Substitutions in a minibinder against a galectin-related protein

The target is the galectin-related protein-like from Rajidae, the skates.

Target sequence: MAGSAAKRDRTIVDGDHLNNSLTSPDSEDAPRLTVPFCGSVKGGMRPGKKIIVMGMVDPNPASFEISLCCGDGDVSPADVAIELQARFTDQQFVRNAFVSGQWGEEESSTPYFPFIPDQPFRLEIHCEYQRFRILVDKHQLFDFHHRVQNFSAINEIKIIGDLQLTKLG

Starting binder sequence: SLYDNVSEDTRETLRKIIKYADKLEAKGEDQSLHRKNALQFFQHHFGNEGVEDLDVANDEDFAKLMAKIRELAQ

Modelled complex:
């Protein structure tokens, strides 16, 4: 029986939540996380913090997005510190930021497209002093220099599109 | 040689590349994006030697790339 106020629907991205998820009786190997997903990043981002997103790409995907947002709740539209978008139709793994009401310059250079339909992946977002570093399946693909400088305000993760989530940590 | 020191993470990704290439071939679906991605992955992790002149739109050239990938994935 879900369906309550928006703040109660958010999942905290933290190790403590993973323990609760492992007890679901209807899960095959791991608890299911529902997409579209919106969760809190406890304490916001900071240098040295990483977020791990594990998922399974849908069999016939068009795209998915993973975003770190400034979720203070009152400003619309909220700042987006980084939006990662996987586009399967042209195999572009792109990223941008939405700051003060505007999208910035899209960055798209990657050595290869790391997502394969109907296959699992492990994506890591590492926050460092000057940049995010993005790894997929343990291979670093690119950096994204910070456009949002108030790290503690970066406190929300949103995941939408053609994937199933298997773990967040 | 660099080929002798392939990490398990890299081998797992090579296996994913093989699996999807096989799926596309079996279904007769367009392979052009996956072939380009497979070459780019190979070049990034193993360099250009032996693959710099391949045109992966050509079936024989792609088969040469995939033979190298299969060998590395074990």
């Amino acid at each position: 029986m879900a369906g309550s106020a928006a703040k109660r629907d958010r999942t905290i991205v933290d190790g403590d939540h993973l323990n609760n998820s492992l007890t679901s009786p209807d899960s095959e190997d791991a608890p299911r996380l529902t997409v579209p997903f919106c969760g809190s990043v406890k304490g916001g981002m900071r240098p040295g913090k990483k977020i791990i997103v594990m998922g399974m790409v849908d069999p016939n995907p068009a795209s998915f997005e993973i975003s770190l947002c400034c979720g203070d709740g009152d400003v619309s539209p909220a700042d987006v510190a980084i939006e990662l978008q996987a586009r399967f139709t042209d195999q572009q793994f792109v990223r941008n930021a939405f700051v003060s009401g505007q999208w910035g310059e899209e960055e798209s250079s990657t050595p290869y497209f790391p997502f394969i339909p109907d296959q699992p992946f492990r994506l890591e977002i590492h926050c460092e002093y000057q940049r995010f570093r993005i790894l997929v399946d343990k291979h670093q693909l690119f950096d994204f220099h910070h456009r949002v400088q108030n790290f503690s305000a970066i406190n929300e993760i949103k995941i939408i599109g053609d994937l199933q989530l298997t773990k967040l940590g | 040689s660099l080929y002798d020191n392939v990490s398990e993470d890299t081998r797992e990704t090579l296996r994913k590349i093989i699996k999807y290439a096989d799926k596309l071939e079996a279904k007769g679906e367009d392979q052009s994006l996956h072939r380009k991605n497979a070459l780019q992955f190979f070049q990034h992790h193993f360099g250009n030697e032996g693959v710099e002149d391949l045109d992966v739109a050509n079936d024989e050239d792609f088969a040469k790339l995939m033979a190298k990938i299969r060998e590395l994935a074990q």

Every structure and outcome described here comes from prediction, and none has been measured.

Round 1 makes L33I, Q40D and H45N in the binder, and the predicted effect is strongly negative. I33 still rests on target Q91 and D40 on target Y112, while binder F41 gains contact with target H139. However, H45 lies against both Y112 and H139 and hydrogen bonds to Y112, whereas the shorter N45 hardly reaches either. That loss may matter, as may a negative charge beside an aromatic ring. The starting design remains the parent sequence.

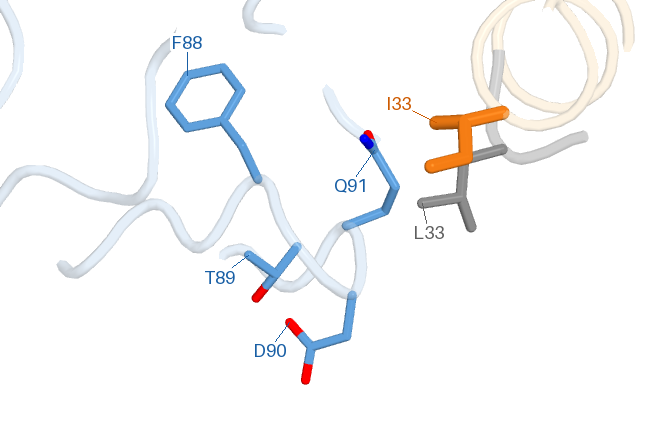
Binder L33I beside target F88, T89, D90 and Q91, with the old side chain gray, the new one orange and target residues blue. The close-ups each come from a single predicted structure, whose polar contacts are dashed; the text counts only contacts that most of the models share.

Round 2 pairs Q40L with L72A and is predicted to improve binding. Like the glutamine, L40 sits against target Y112, but its nonpolar tip plausibly suits the ring better than an amide. Position 72, in the third helix, has no lasting target contact either way, though it could share the credit. Both substitutions enter the parent sequence.

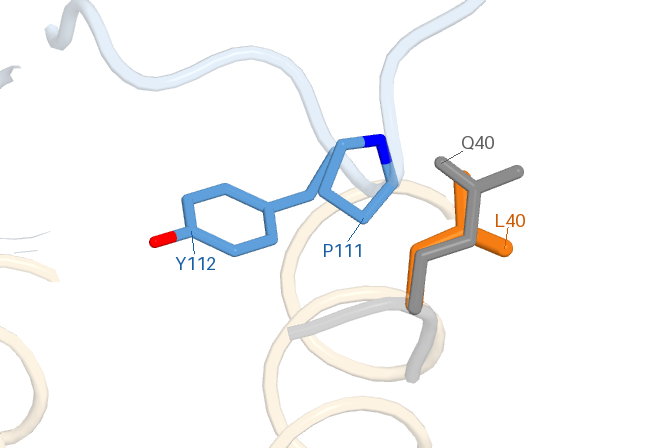
Binder Q40L beside target P111 and Y112.

Round 3 combines K19M and L40I, which rank far lower. Methionine, like lysine, only grazes target Q119, I40 still meets target Y112, and binder T10 gains a hydrogen bond to target H139. These contacts do not explain the drop. Isoleucine branches close to the backbone and may fit this helical position less well, or the lost charge at 19 may count. Neither is kept.

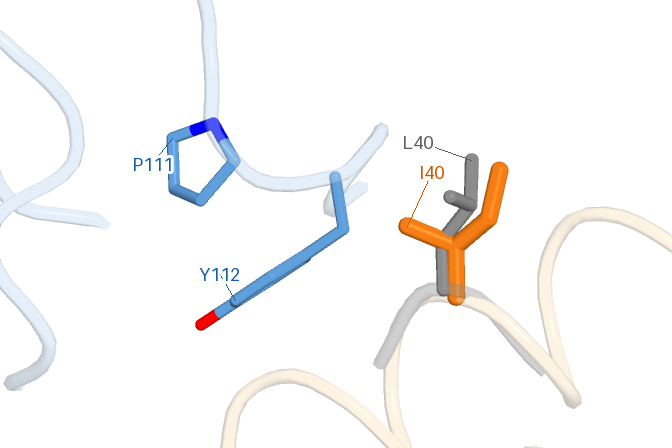
Binder L40I beside target P111 and Y112.

Round 4 introduces Y20I and F41V, and the pair is predicted to be deleterious. Y20 spans target I116 and P117, but isoleucine reaches only I116. V41 still touches target Y112, although binder H45 no longer leans on that ring and binder N37 loses contact with target Q91. Two smaller side chains probably cover the surface less fully than the aromatics. The parent sequence stands.

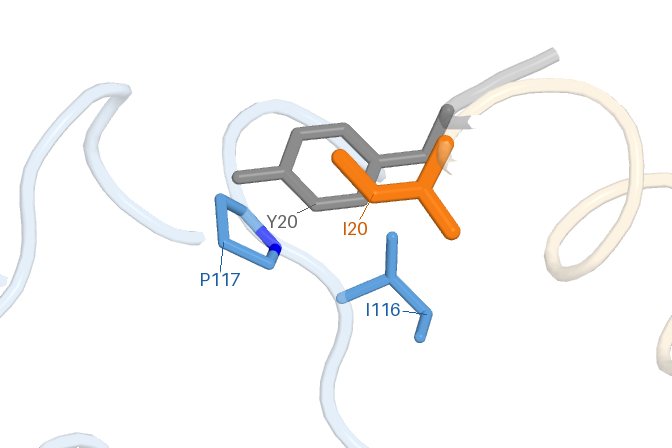
Binder Y20I beside target I116 and P117.

Round 5 brings T13V and K19R, with a positive predicted effect. T13 only skims target D137 and H139, while valine, similar in shape but lacking the hydroxyl, settles against D137. Arginine, with its longer reach and several donor groups, turns a marginal contact with target Q119 into a hydrogen bond. Binder H45 also gains a hydrogen bond to H139. Either substitution could be responsible, and both are carried forward.

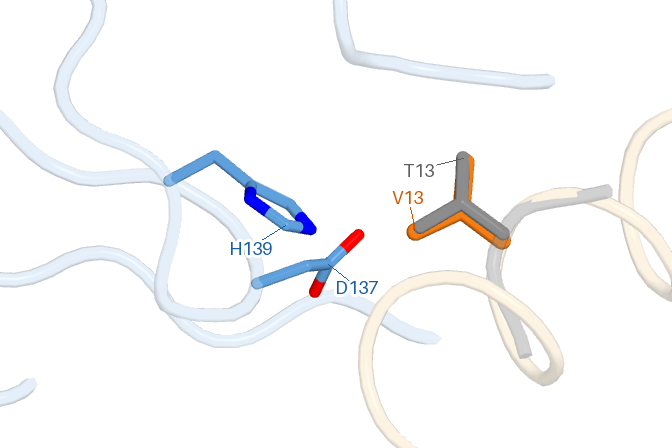
Binder T13V beside target D137 and H139.

Round 6 makes D9A and R11K, which are predicted to be neutral. Alanine lies against target K138 just as aspartate does, suggesting that this contact needs no negative charge. Position 11 stays clear of the target, and binder H45 switches its hydrogen bond from target H139 to Y112. The parent sequence is unchanged.

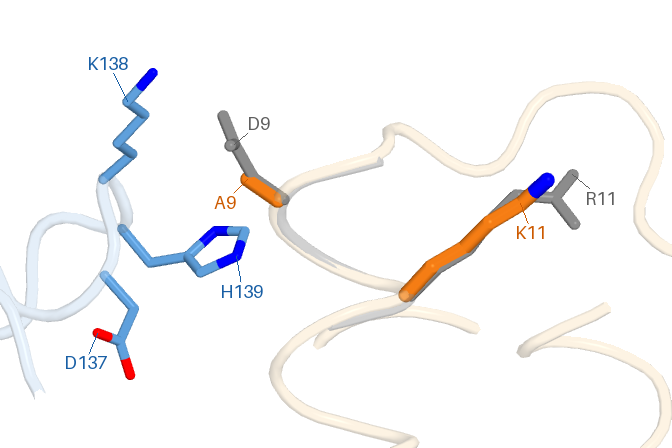
Binder D9A and R11K with target D137, K138 and H139.

Round 7 tests K16N with R19Q and is predicted to impair binding. K16 rests on target Q119, hydrogen bonds to the backbone of target P120 and forms a salt bridge with target D137. Short, uncharged asparagine retains only the Q119 contact. Q19 preserves the hydrogen bond to Q119, and binder H45 again swaps H139 for Y112, so the loss at 16 is the likelier cause. Both are discarded.

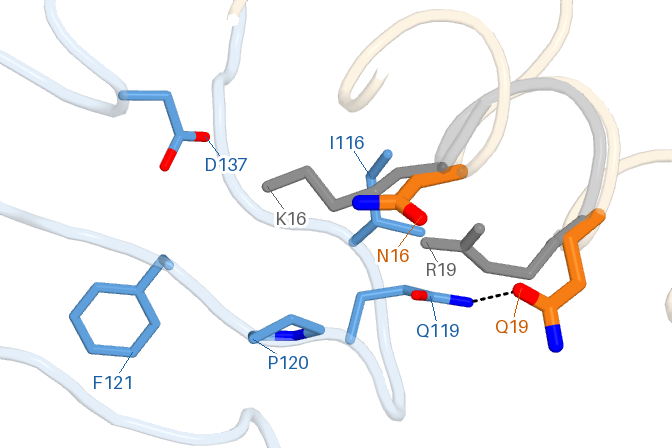
Binder K16N and R19Q with target I116, Q119, P120, F121 and D137.

Round 8 combines D9A, R11K and L14A, and this set is predicted to be beneficial. A9 keeps the contact with target K138, binder H45 makes the same switch to Y112, and binder N37 slips away from target Q91. Since the first two substitutions were neutral in round 6, the gain points to L14A, at least in their company. Yet neither leucine nor alanine at 14 holds a target contact, so any effect is presumably indirect, perhaps through how the binder's helices fit together. All three join the parent sequence.

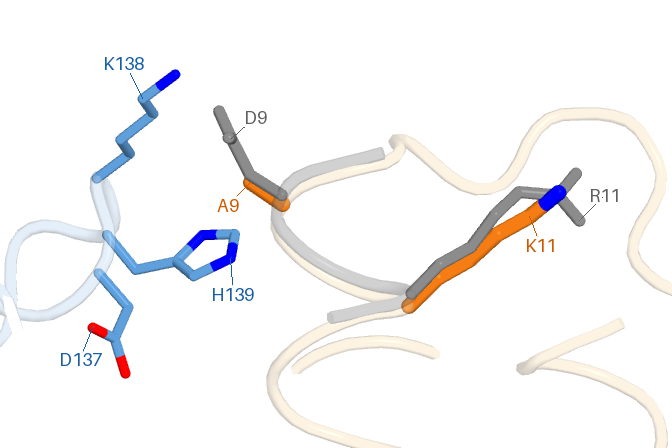
Binder D9A and R11K with target D137, K138 and H139.

Round 9 makes V13N and Y20I, and the predicted effect is severely negative. The model cannot place this binder reliably, so there are no new contacts to read. In the parent sequence, V13 lies against target D137 and Y20 covers target I116 and P117, and both contacts may be disturbed. Y20I has now appeared in two lower-ranking variants, though never alone. Neither substitution is retained.

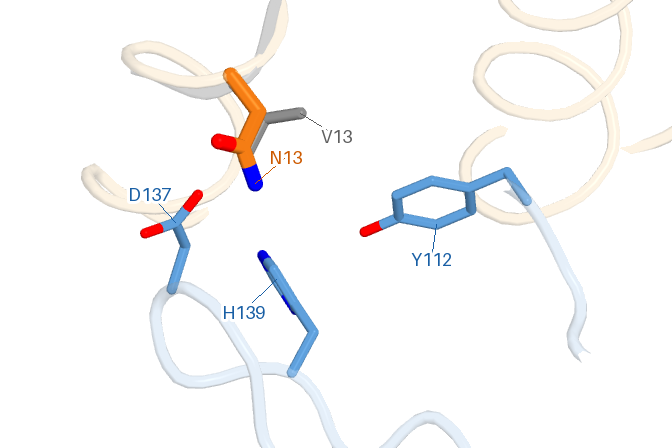
Binder V13N, with the variant laid onto the earlier design's pose, beside target Y112, D137 and H139.

Round 10 pairs S7A with L33H and ranks lower. Alanine gives up the serine's faint contact with target H139, and histidine touches target D90 and Q91 just as leucine does. So small a change in contacts leaves the result unexplained, although a polar ring may sit less comfortably there than leucine. The parent sequence stays as it is.

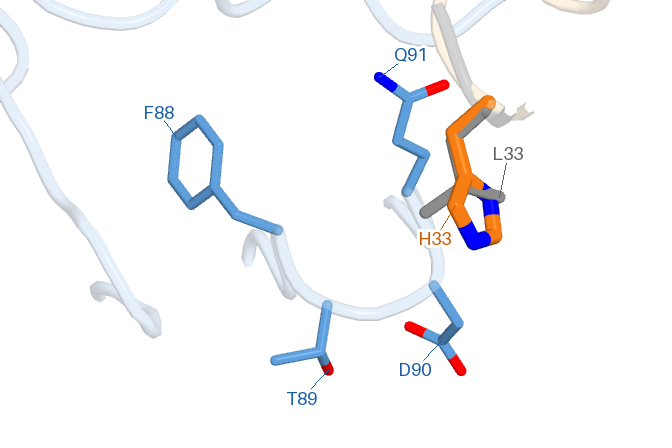
Binder L33H beside target F88, T89, D90 and Q91.

Round 11 introduces K16L and L40P, which are predicted to be highly damaging. No dependable binding geometry emerges. Leucine cannot supply the lysine's bonds to target D137 and the P120 backbone. Proline lacks a backbone amide hydrogen and is likely to distort the second helix where it meets target Y112. Either could suffice, and both are dropped.

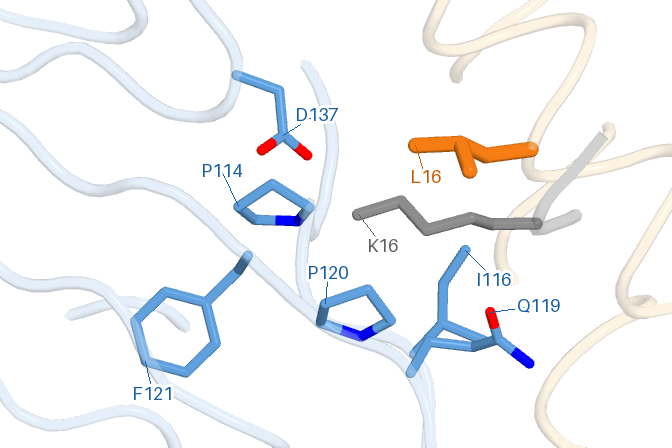
Binder K16L with target P114, I116, Q119, P120, F121 and D137.

Round 12 makes T10K, R19P and F41H, and the variant ranks far lower. Its placement on the target is uncertain. In the parent sequence, T10 and R19 hydrogen bond to target H139 and Q119, respectively, and F41 rests against target Y112. The substitutions put all these at risk, and proline may also bend the first helix. None is adopted.

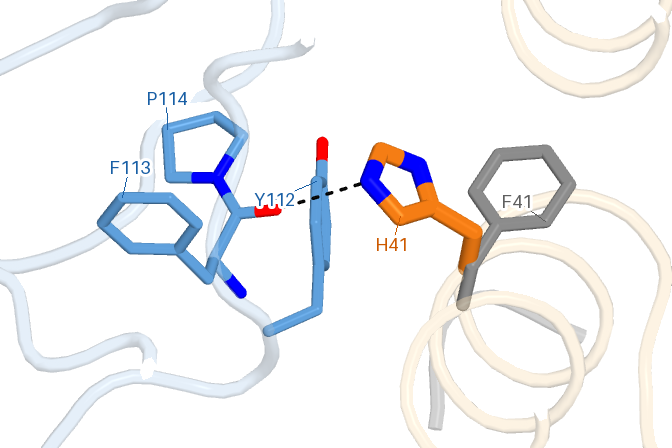
Binder F41H beside target Y112, F113 and P114.

Round 13 combines I17N and R19E, with a negative predicted effect. Position 17 only brushes target I116 with either side chain, while glutamate loses the arginine's hydrogen bond to target Q119. It also brings a negative charge toward a region containing target D118 and D137, which may be unfavorable. Asparagine could separately weaken the helix. The parent sequence is retained.

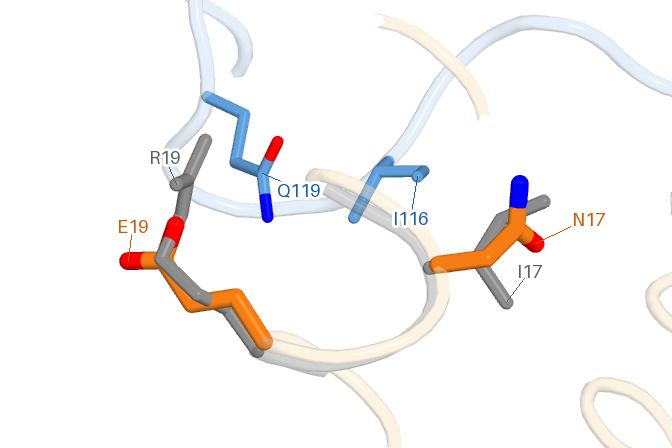
Binder R19E and I17N with target I116 and Q119.

Round 14 tests A9Q with N37L and is predicted to impair binding sharply. Q9 still lies against target K138. L37 keeps the asparagine's contact with target F113 and adds one with Q91, to which the backbone of binder L33 now hydrogen bonds. But leucine cannot make the asparagine's hydrogen bond to the F113 backbone. Leaving that polar group without its partner may cost more than the new contacts return. Neither substitution is kept.

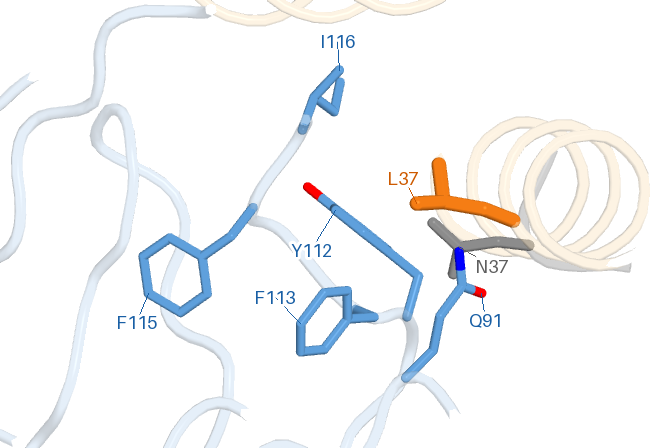
Binder N37L with target Q91, Y112, F113, F115 and I116.

Round 15 brings K16L, I17V and N37F, predicted together to be strongly deleterious. The model finds no trustworthy arrangement for the complex. I17V trims a side chain that scarcely meets target I116. The other two remove the groups that bond to target D137 and the P120 and F113 backbones, which probably deprives both contacting helices of their polar anchors. The parent sequence carries on.

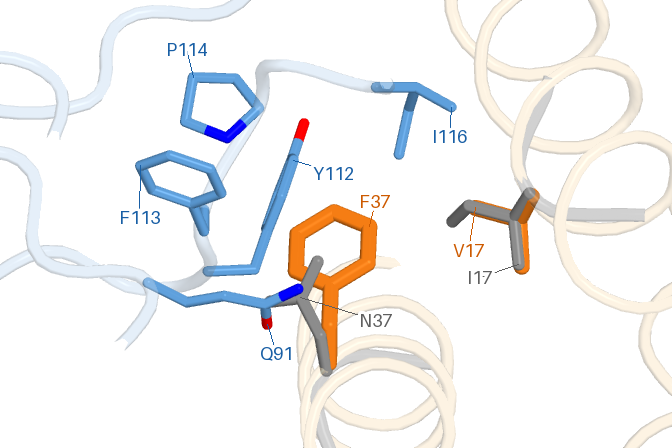
Binder N37F and I17V, with the variant laid onto the earlier design's pose, beside target Q91, Y112, F113, P114 and I116.

Round 16 makes V13K and K16R, and the pair ranks lower. K13 keeps the valine's contact with target D137 and adds a salt bridge to it, plus a hydrogen bond to the backbone of target P114. R16 engages target Q119 and P120 but lacks the lysine's salt bridge to D137, and binder R19 loses its hydrogen bond to Q119. The neighboring positive charges may compete for the same acid, so new bonds need not mean a net gain. Both are set aside.

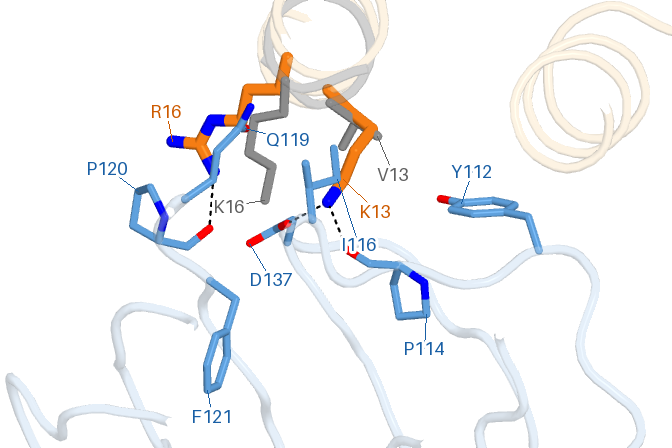
Binder K16R and V13K with target Y112, P114, I116, Q119, P120, F121 and D137.

Round 17 combines K16R, L33S and L54F, and the predicted effect is strongly negative. Here R16 preserves the lysine's interactions, including the salt bridge to target D137, and also rests on P120. The smaller S33 keeps target Q91 but loses D90. Position 54, in a loop, stays off the target, though a bulkier ring could disturb the binder's fold. The cause cannot be isolated, and none is carried forward.

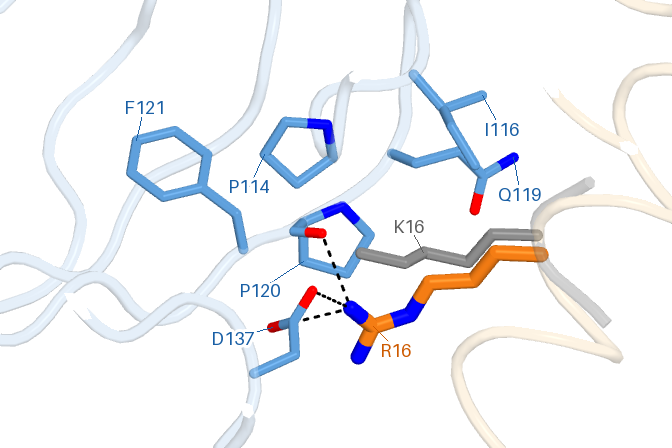
Binder K16R with target P114, I116, Q119, P120, F121 and D137.

The best design overall is the parent sequence from round 8, carrying D9A, R11K, T13V, L14A, K19R, Q40L and L72A. It ranks far higher than the start, and its interface is predicted with confidence.

Final binder sequence: SLYDNVSEATKEVARKIIRYADKLEAKGEDQSLHRKNALLFFQHHFGNEGVEDLDVANDEDFAKLMAKIREAAQ

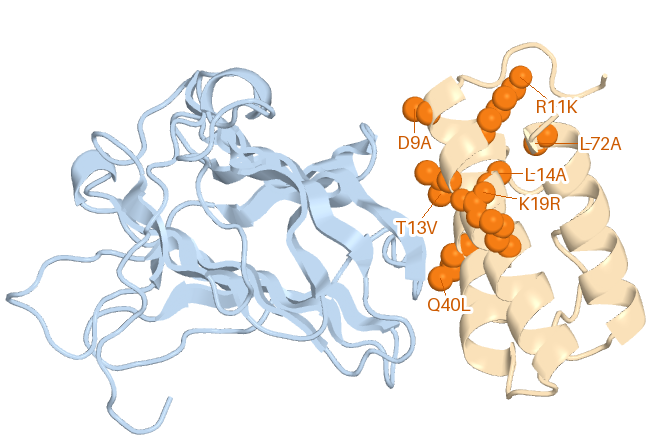
The whole final complex, with the target pale blue, the binder pale orange and side chains that differ from the start as orange spheres.

Against this target, the predictions favor two helices that combine well-placed polar anchors with nonpolar cover. On the binder's first helix, they favor lysine at 16 to reach target D137 and the P120 backbone, arginine at 19 to hydrogen bond to target Q119, and an aromatic at 20 across target I116 and P117. Smaller residues complete that face: V13 against target D137, T10 bonding to target H139 and A9 against target K138. Alanine is also preferred at 14, away from the interface.

On the second helix, the predictions favor asparagine at 37 for the backbone of target F113 and leucine at 33 against target D90 and Q91. Binder L40, F41, H44 and H45 gather around target Y112, with H44 also reaching P111 and H45 reaching H139.

The changes to avoid, as far as these grouped substitutions can show, are nonpolar replacements at 16 or 37, smaller side chains at 20, 41 or 45, an acid at 19 or 40, crowded positive charges near target D137, and proline within either helix. Even close swaps, such as isoleucine for leucine at 40 or arginine for lysine at 16, appear only in designs predicted to bind less well.